The target was a DUF2187 domain-containing protein from Lacticaseibacillus.

Target sequence: MDAITRDAIVACAANGNMEHDFIGQVVKVYENSALVQILEHHADDRMNARELLHQVVISLRQMTVMTPGRPAEEEAAEALESVG

Starting nanobody (VHH), numbered sequentially along the chain: EVQLVESGGGLVQAGGFLRLSCELRGSSFSRSFMAWFRQAPGKEREFVAGMGSTTIYAEFVKGRFTISRDNAKSTVYLQMSSLKPEDTAIYFCARFDFRSGSGREGGFDYWGRGTQVTVSS

Co-folded model of the target and the binder:
């Protein structure tokens, strides 16, 4: 099971903001969700994606990694550098 | 019956190139997201490239591979160049299904049998 980290390409399940599954890239990871840049979507979600400016926050439970992002160790190290 | 048929694999020297083809039979090809994955011995299958309205490449590709499609032939291609021994793997074609429904994960629902690519040093 690959970790969900920044830059990962993920398959995302439909939710209240997107009517169908979509493919995106992880922009930022939170405790139980991530901000995802929408890359590919069903045609029926064209206006939904536009209204979202092609970015959506979605639960980590609703995504599967297609391509790994930054290593979890590297992401954790960057987070520590940003905290005084 | 939905089938994905890969072809174009073979043996090539490092620095060479190959063009893989994958034909989708028995289902609609238009507007589908088609992808190539690969699996080297002892390793997990990994995403290489995918194409729908845009293209997505794995980081390791670094501009060496180009995905394309011909909707009239229901075929997706992977043009591989600057091949390295590390690219040796079985390459699989897959189709992604953008399904509706709360809580259902998206995924690649159809897979080809694969085509072997071997890059000698």

All structures and outcomes here were computed, so each verdict reflects a predicted interface and none comes from a binding experiment.

Carrying Ser53Tyr/Glu105Arg, the binder formed a predicted interaction with the target stronger than that of the starting nanobody. In CDR2, Tyr53 kept the backbone hydrogen bond to target Glu40 and replaced serine's side-chain bond with ring contact. In CDR3, Glu105 had only grazed target Thr64, whereas Arg105 hydrogen-bonded to it and reached target Ala13. Exchanging a negative charge for a positive one may have suited this acidic target, although the two mutations could not be credited separately. This became the working design.

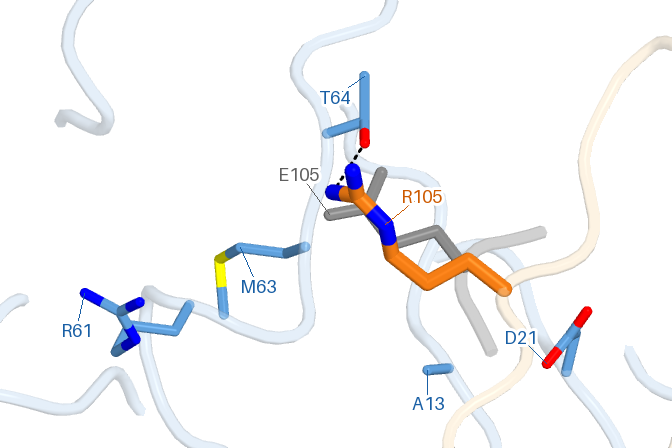
Glu105Arg near target Ala13, Arg61 and Thr64, with the old side chain in gray, the new one in orange and target residues in blue. Here and below, any dashes link polar atoms that lie close in one sampled model; the text counts only contacts that most of the models share.

The Phe98Leu/Phe108Asn variant was predicted to be a far worse binder than the working design. Both mutations removed aromatic rings from CDR3. Phe98 had rested against target Phe22, Ile23, Glu40, His41 and His42, and Phe108 against target Met66. The variant could not be placed reliably on the target, so its new contacts were unknown and neither mutation could be singled out.

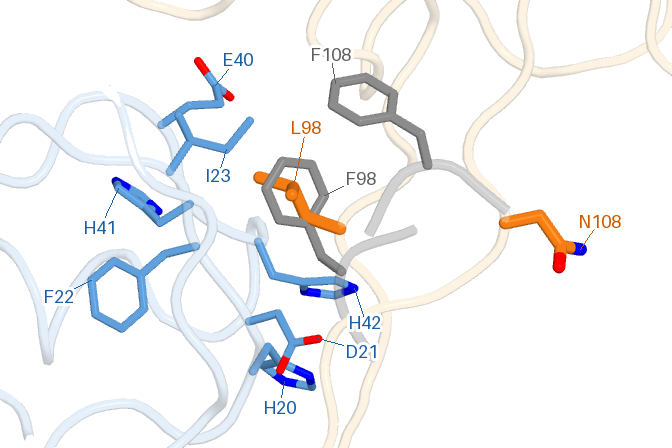
Phe98Leu/Phe108Asn, with target residues including Phe22, Ile23, Glu40, His41 and His42.

Predicted affinity after Phe108Ile stood below that of the working design. Isoleucine kept the position hydrophobic but lost the ring's contact with target Met66 and found no lasting partner of its own. A new hydrogen bond from binder Arg105 to the backbone of target Arg61 did not compensate. The branched side chain may have sat poorly in the loop while offering the target nothing.

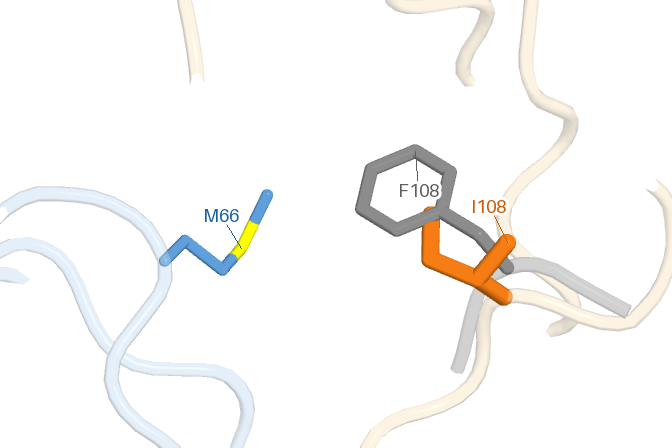
Phe108Ile beside target Met66.

In terms of predicted binding, Gly52Ser/Gly107Leu was a large step backward from the working design. The two glycines had lain at the fringes of target Glu40 and Asp21, respectively. Ser52 gained a hydrogen bond to Glu40, but its CDR2 neighbor Tyr53 lost both its backbone bond and its ring contact there. Leu107, in CDR3, made no persistent contact. Glycine allows close approach and unusual backbone angles, and either loop may have depended on that freedom.

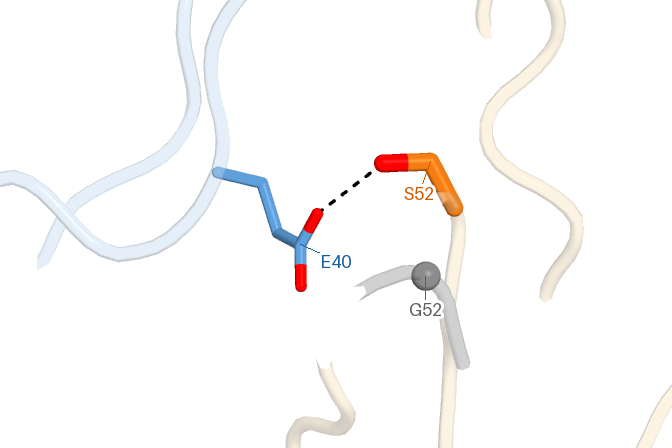
Gly52Ser beside target Glu40.

With Phe33Asn/Phe96Val, the modelled interaction was much weaker than that of the working design. Phe33 in CDR1 had covered target Ile23 and Glu40, while Phe96 in CDR3 had met target Ala11 and Ile23. No dependable binding position emerged for the variant. Replacing both rings with smaller side chains, one of them polar, probably stripped away the nonpolar cover around Ile23.

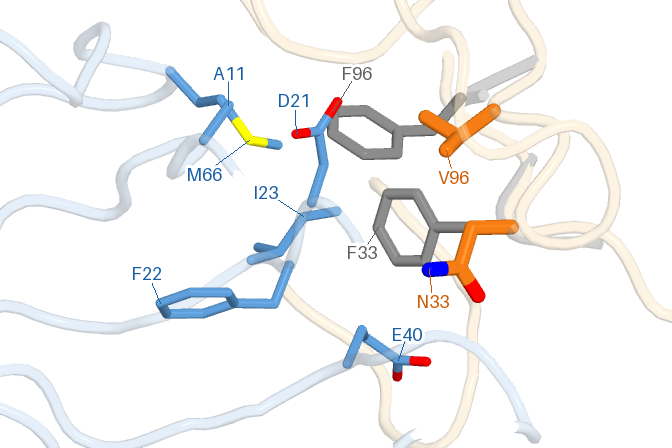
Phe33Asn/Phe96Val laid onto the earlier design's pose, with target Ala11, Ile23 and Glu40.

The Phe33Thr/Phe108Ile variant was computed to bind the target far less well than the working design. Thr33 stayed against target Glu40 and hydrogen-bonded to it, but no longer reached target Ile23. Ile108 again left target Met66. Binder Phe96 picked up Met66 while losing target Ala11, and binder Arg105 lost its bond to target Thr64. Since Phe108Ile alone had been less damaging, the result suggested that a polar bond at position 33 was a poor exchange for the ring.

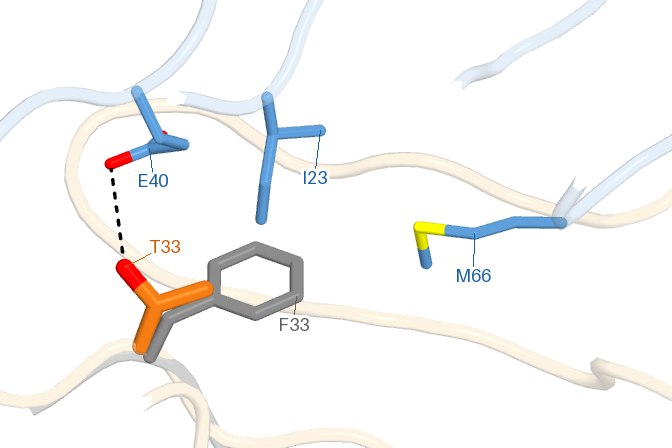
Phe33Thr with target Ile23, Glu40 and Met66.

Expected affinity after Phe33Trp/Thr54Phe fell far below that of the working design. The larger Trp33 retained target Ile23 and Glu40 and extended to Met66. In CDR2, however, Thr54 had held Glu40 through both backbone and side chain, and Phe54 gave up those hydrogen bonds to lie against target Leu39. Binder Phe98 also came away from target Glu40, His41 and His42. Added contacts elsewhere apparently could not offset the loosened grip around Glu40, whichever mutation was chiefly responsible.

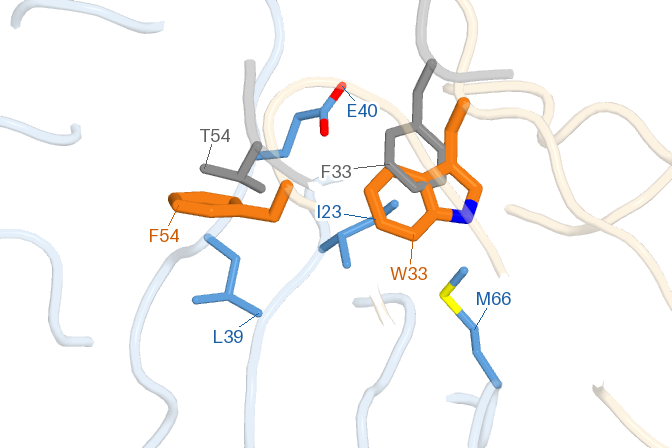
Phe33Trp/Thr54Phe with target Ile23, Leu39, Glu40 and Met66.

For predicted binding, Gly106Lys was neither a gain nor a loss relative to the working design, which was retained. The CDR3 glycine had made a backbone hydrogen bond to target Asp21, while the lysine merely brushed target Thr64 and formed no salt bridge. Binder Arg105 lost its bond to Thr64, and binder Tyr53 its ring contact with target Glu40. These interactions therefore seemed dispensable, and extra positive charge brought no evident benefit here.

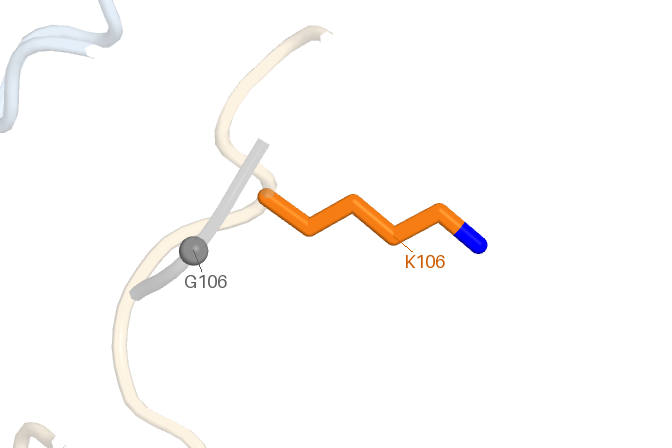
Gly106Lys, with the old binder laid onto the new pose and no target residue close enough to be drawn.

Carrying Tyr53Asn, the binder formed a predicted interaction that roughly matched that of the working design, and the mutation was not adopted. Asn53 lost the ring contact with target Glu40 but preserved the backbone hydrogen bond. The main chain thus appeared to do the useful work at this position, which hinted that Arg105 had supplied much of the gain in the first design.

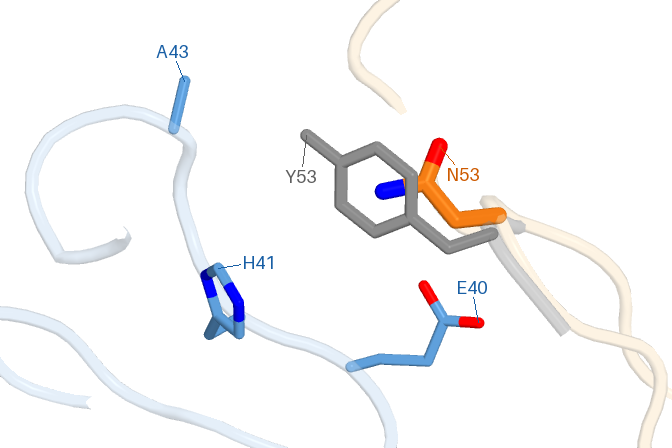
Tyr53Asn near target Glu40, His41 and Ala43.

The Tyr53His/Phe96Trp variant was predicted to be about as good a binder as the working design, which stayed in place. His53 also kept only the backbone bond to target Glu40. Trp96 maintained contact with target Ala11 and Ile23 and added Asp21, so there seemed to be room for a larger ring. CDR3 rearranged its bonds: binder Phe98 and Ser102 gained backbone links to Asp21 as Arg99 lost its own, while Ser100 left target His20 and Arg105 lost its bond to target Thr64. The gains and losses apparently balanced.

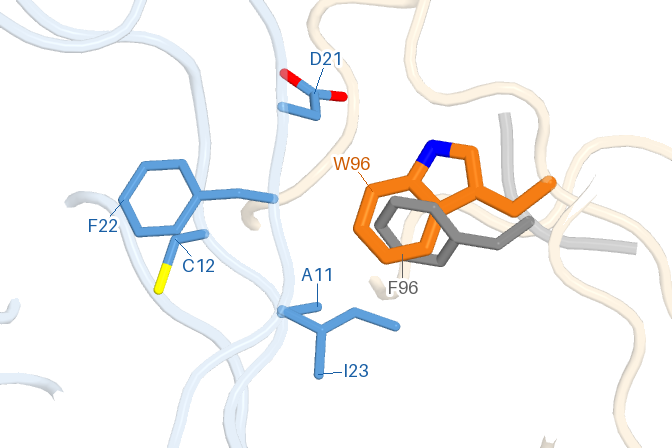
Phe96Trp with target Ala11, Asp21 and Ile23.

Computed affinity after Phe96Leu/Gly106Arg stood below that of the working design. Leu96 still touched target Ile23 but fell short of Ala11. Arg106 exchanged glycine's backbone bond to target Asp21 for one to Thr64 and leaned against target Ala13. Because a long basic residue had already been tolerated at 106, the loss of the ring at 96 was the likelier cause, though it was not tested alone.

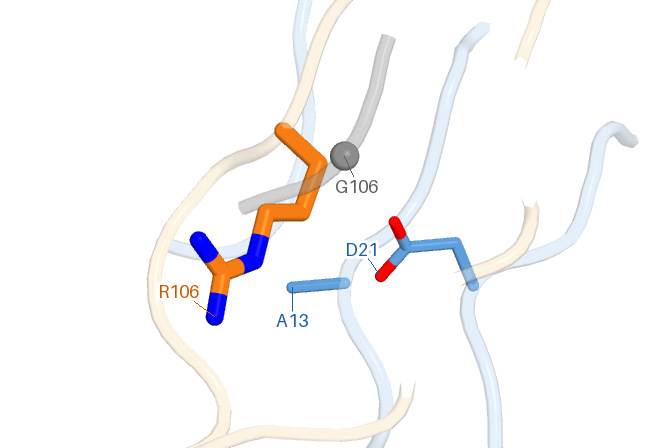
Gly106Arg near target Ala13 and Asp21.

In terms of predicted binding, Gly106Pro was an improvement over the working design. Proline gave up the backbone bond to target Asp21 and nestled against target Ala11, Cys12, Ala13 and Asp21. Binder Arg99 gained a salt bridge to Asp21 and Phe96 reached target Phe22, while Phe98 lost target Ile23 and Arg105 lost its bond to target Thr64. The compact ring probably fitted this patch of small residues better than a long, flexible chain, and may also have steadied CDR3. The mutation joined the working design.

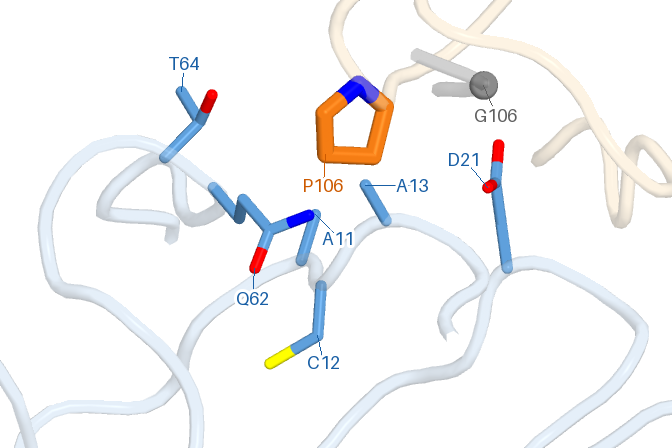
Gly106Pro with target Ala11, Cys12, Ala13 and Asp21.

With Phe98Leu/Ser100Tyr, the binder's modelled interaction was far weaker than that of the working design. Leu98 kept target Glu40, His41 and His42 but lost Phe22. Tyr100 stayed against target His20, as serine had, and binder residues 98 to 100 all gained backbone hydrogen bonds to that histidine. Meanwhile, the Arg99 salt bridge and the Pro106 contact with target Asp21 disappeared. The additional hydrogen bonds seemingly did not make up for the missing ring at 98 or the weakened hold on Asp21.

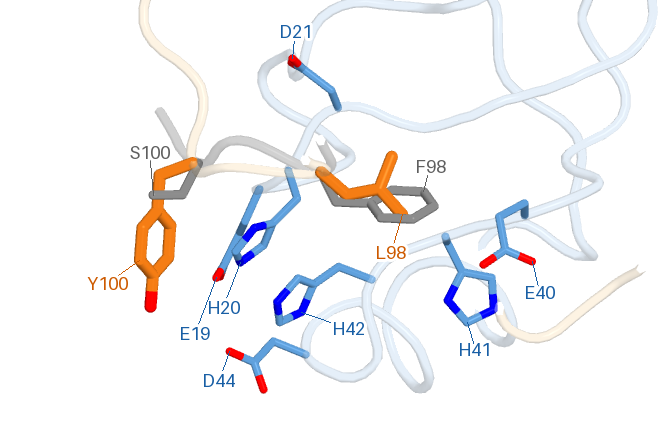
Phe98Leu/Ser100Tyr with target His20, Asp21, Glu40, His41 and His42.

The Tyr53Asn/Phe108Gly variant was predicted to be a better binder than the working design. Asn53 again kept just the backbone bond to target Glu40. Gly108 had no stable contact, but the binder's framework took over target Met66: Phe37 met the methionine, while Phe47 formed a backbone-to-backbone hydrogen bond with it and reached target Ile9. Binder Ile56 lost Ile9, and Phe96 lost target Ala11 and Asp21.

Removing the side chain at 108 may have let the framework settle closer, which isoleucine would still have obstructed. The earlier neutrality of Tyr53Asn pointed toward the glycine as the source of the gain, although that comparison predated Pro106. Both mutations entered the working design.

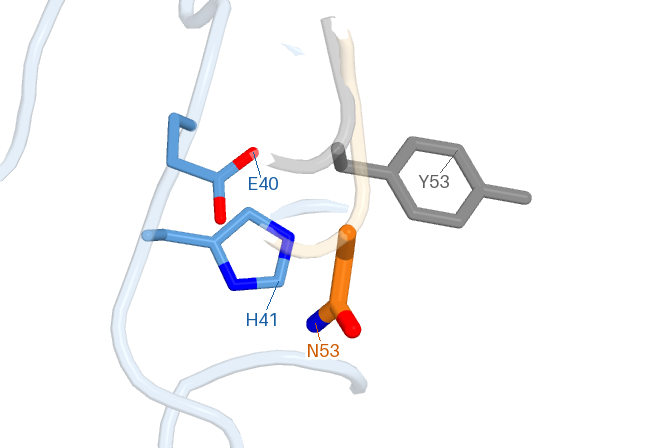
Tyr53Asn near target Glu40 and His41.

Predicted affinity after Thr54Pro/Phe98Leu lay far below that of the working design. Thr54 had been bonding twice to target Glu40 and also to the backbone of target Leu39. Phe98 had spanned target Asp21 to Ile23 and Glu40 to His42, with a backbone bond to His20. The variant's placement was too uncertain for new contacts to be read. Proline has neither a hydroxyl nor a backbone NH, so the pair plausibly undermined both sides of the hold on Glu40.

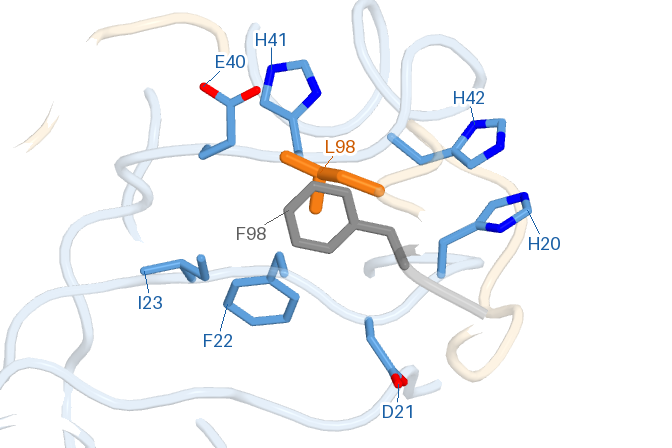
Phe98Leu laid onto the earlier design's pose, with target Asp21, Phe22, Ile23, Glu40, His41 and His42.

For computed binding, Phe98Tyr/Ser100Ala was a major setback relative to the working design. Tyr98 reproduced all of phenylalanine's contacts, and Ala100 remained against target His20 while adding a backbone bond to it. The losses were in the framework, where Phe37 left target Met66 and Phe47 lost target Ile9 and its backbone bond to target Thr67, although binder Ile56 regained Ile9. Adding one hydroxyl and removing another may have shifted the binder, but the local contacts did not explain so large a drop.

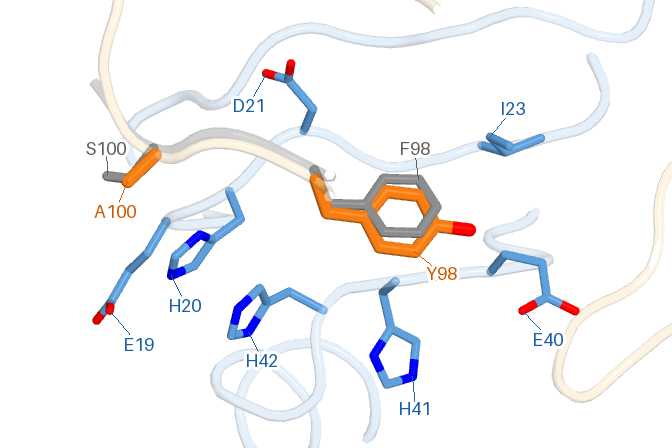
Phe98Tyr/Ser100Ala with target His20, Asp21, Ile23, Glu40, His41 and His42.

Carrying Gly52Ile/Ala58Leu, the binder formed a much weaker predicted interaction than the working design did. Both mutations enlarged small CDR2 residues: Gly52 had skimmed target Glu40, and Ala58 had sat against target Thr67. No trustworthy arrangement of the complex was obtained. Crowding was a plausible cause, particularly as the other design with a side chain at 52 had also fared badly, but neither mutation was isolated.

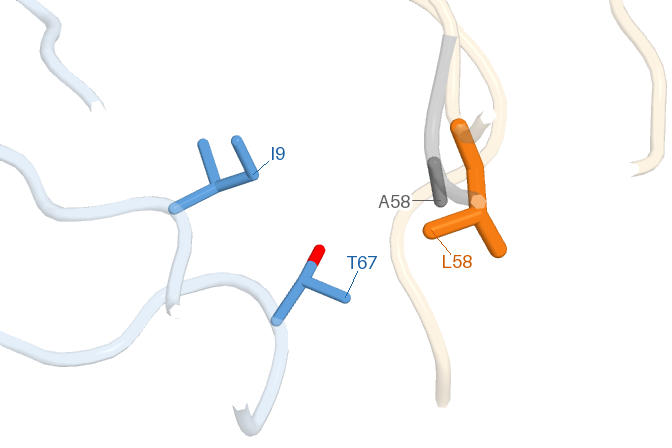
Ala58Leu near target Ile9 and Thr67.

The Ala58Tyr/Arg105Gln variant was expected to be a worse binder than the working design. Tyr58 kept alanine's contact with target Thr67, while binder Phe47 traded its backbone hydrogen bond to that residue for simple contact. Gln105 hydrogen-bonded to target Thr64, which Arg105 by then only skirted, but it lacked the positive charge. Either the bulk at 58 or the lost charge could have outweighed the new bond.

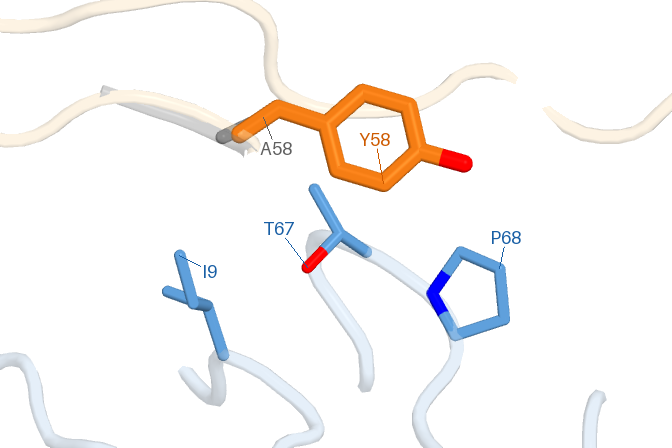
Ala58Tyr near target Ile9, Thr67 and Pro68.

The best design overall therefore carried Ser53Asn/Glu105Arg/Gly106Pro/Phe108Gly relative to the start. It was predicted to bind far better than the starting nanobody, and its interface was modelled with confidence.

Final sequence: EVQLVESGGGLVQAGGFLRLSCELRGSSFSRSFMAWFRQAPGKEREFVAGMGNTTIYAEFVKGRFTISRDNAKSTVYLQMSSLKPEDTAIYFCARFDFRSGSGRRPGGDYWGRGTQVTVSS

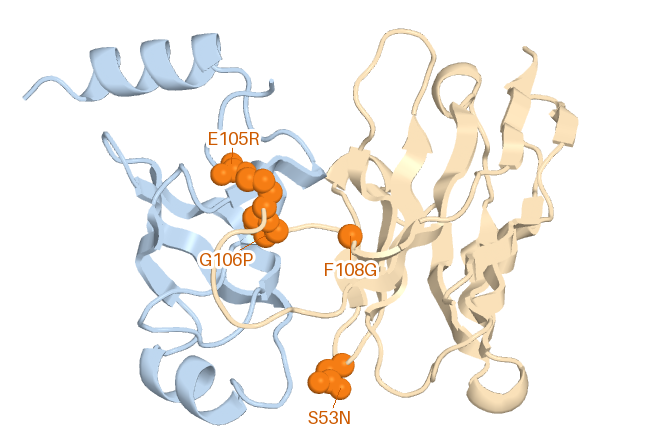
The whole final complex, with the target in pale blue, the binder in pale orange and the side chains that differ from the start as orange spheres.

For this target, the predictions favored an aromatic core around target Ile23, made of binder Phe33, Phe96 and Phe98, with Phe98 also spanning target Phe22, His41 and His42. Next to it, they favored hydrogen bonds to target Glu40 from the hydroxyl and backbone of binder Thr54 and from the backbone at 53, where the side chain mattered little. CDR3 did best with the Arg99 backbone bonded to target Asp21, Ser100 beside target His20, a compact proline at 106 against target Ala11 to Ala13, and arginine at 105. Glycine at 108 accompanied a closer fit of framework Phe37 and Phe47 around target Met66.

The predictions argued against replacing the binder's Phe33, Thr54 or Phe98, shrinking the ring at 96, placing isoleucine at 108, or enlarging Gly52, Ala58 or Gly107. Most of these warnings came from paired mutations, so the blame for any single position remained uncertain. Across the designs, extra hydrogen bonds repeatedly failed to rescue predicted binding when the aromatic core or the backbone bonds around it were disturbed.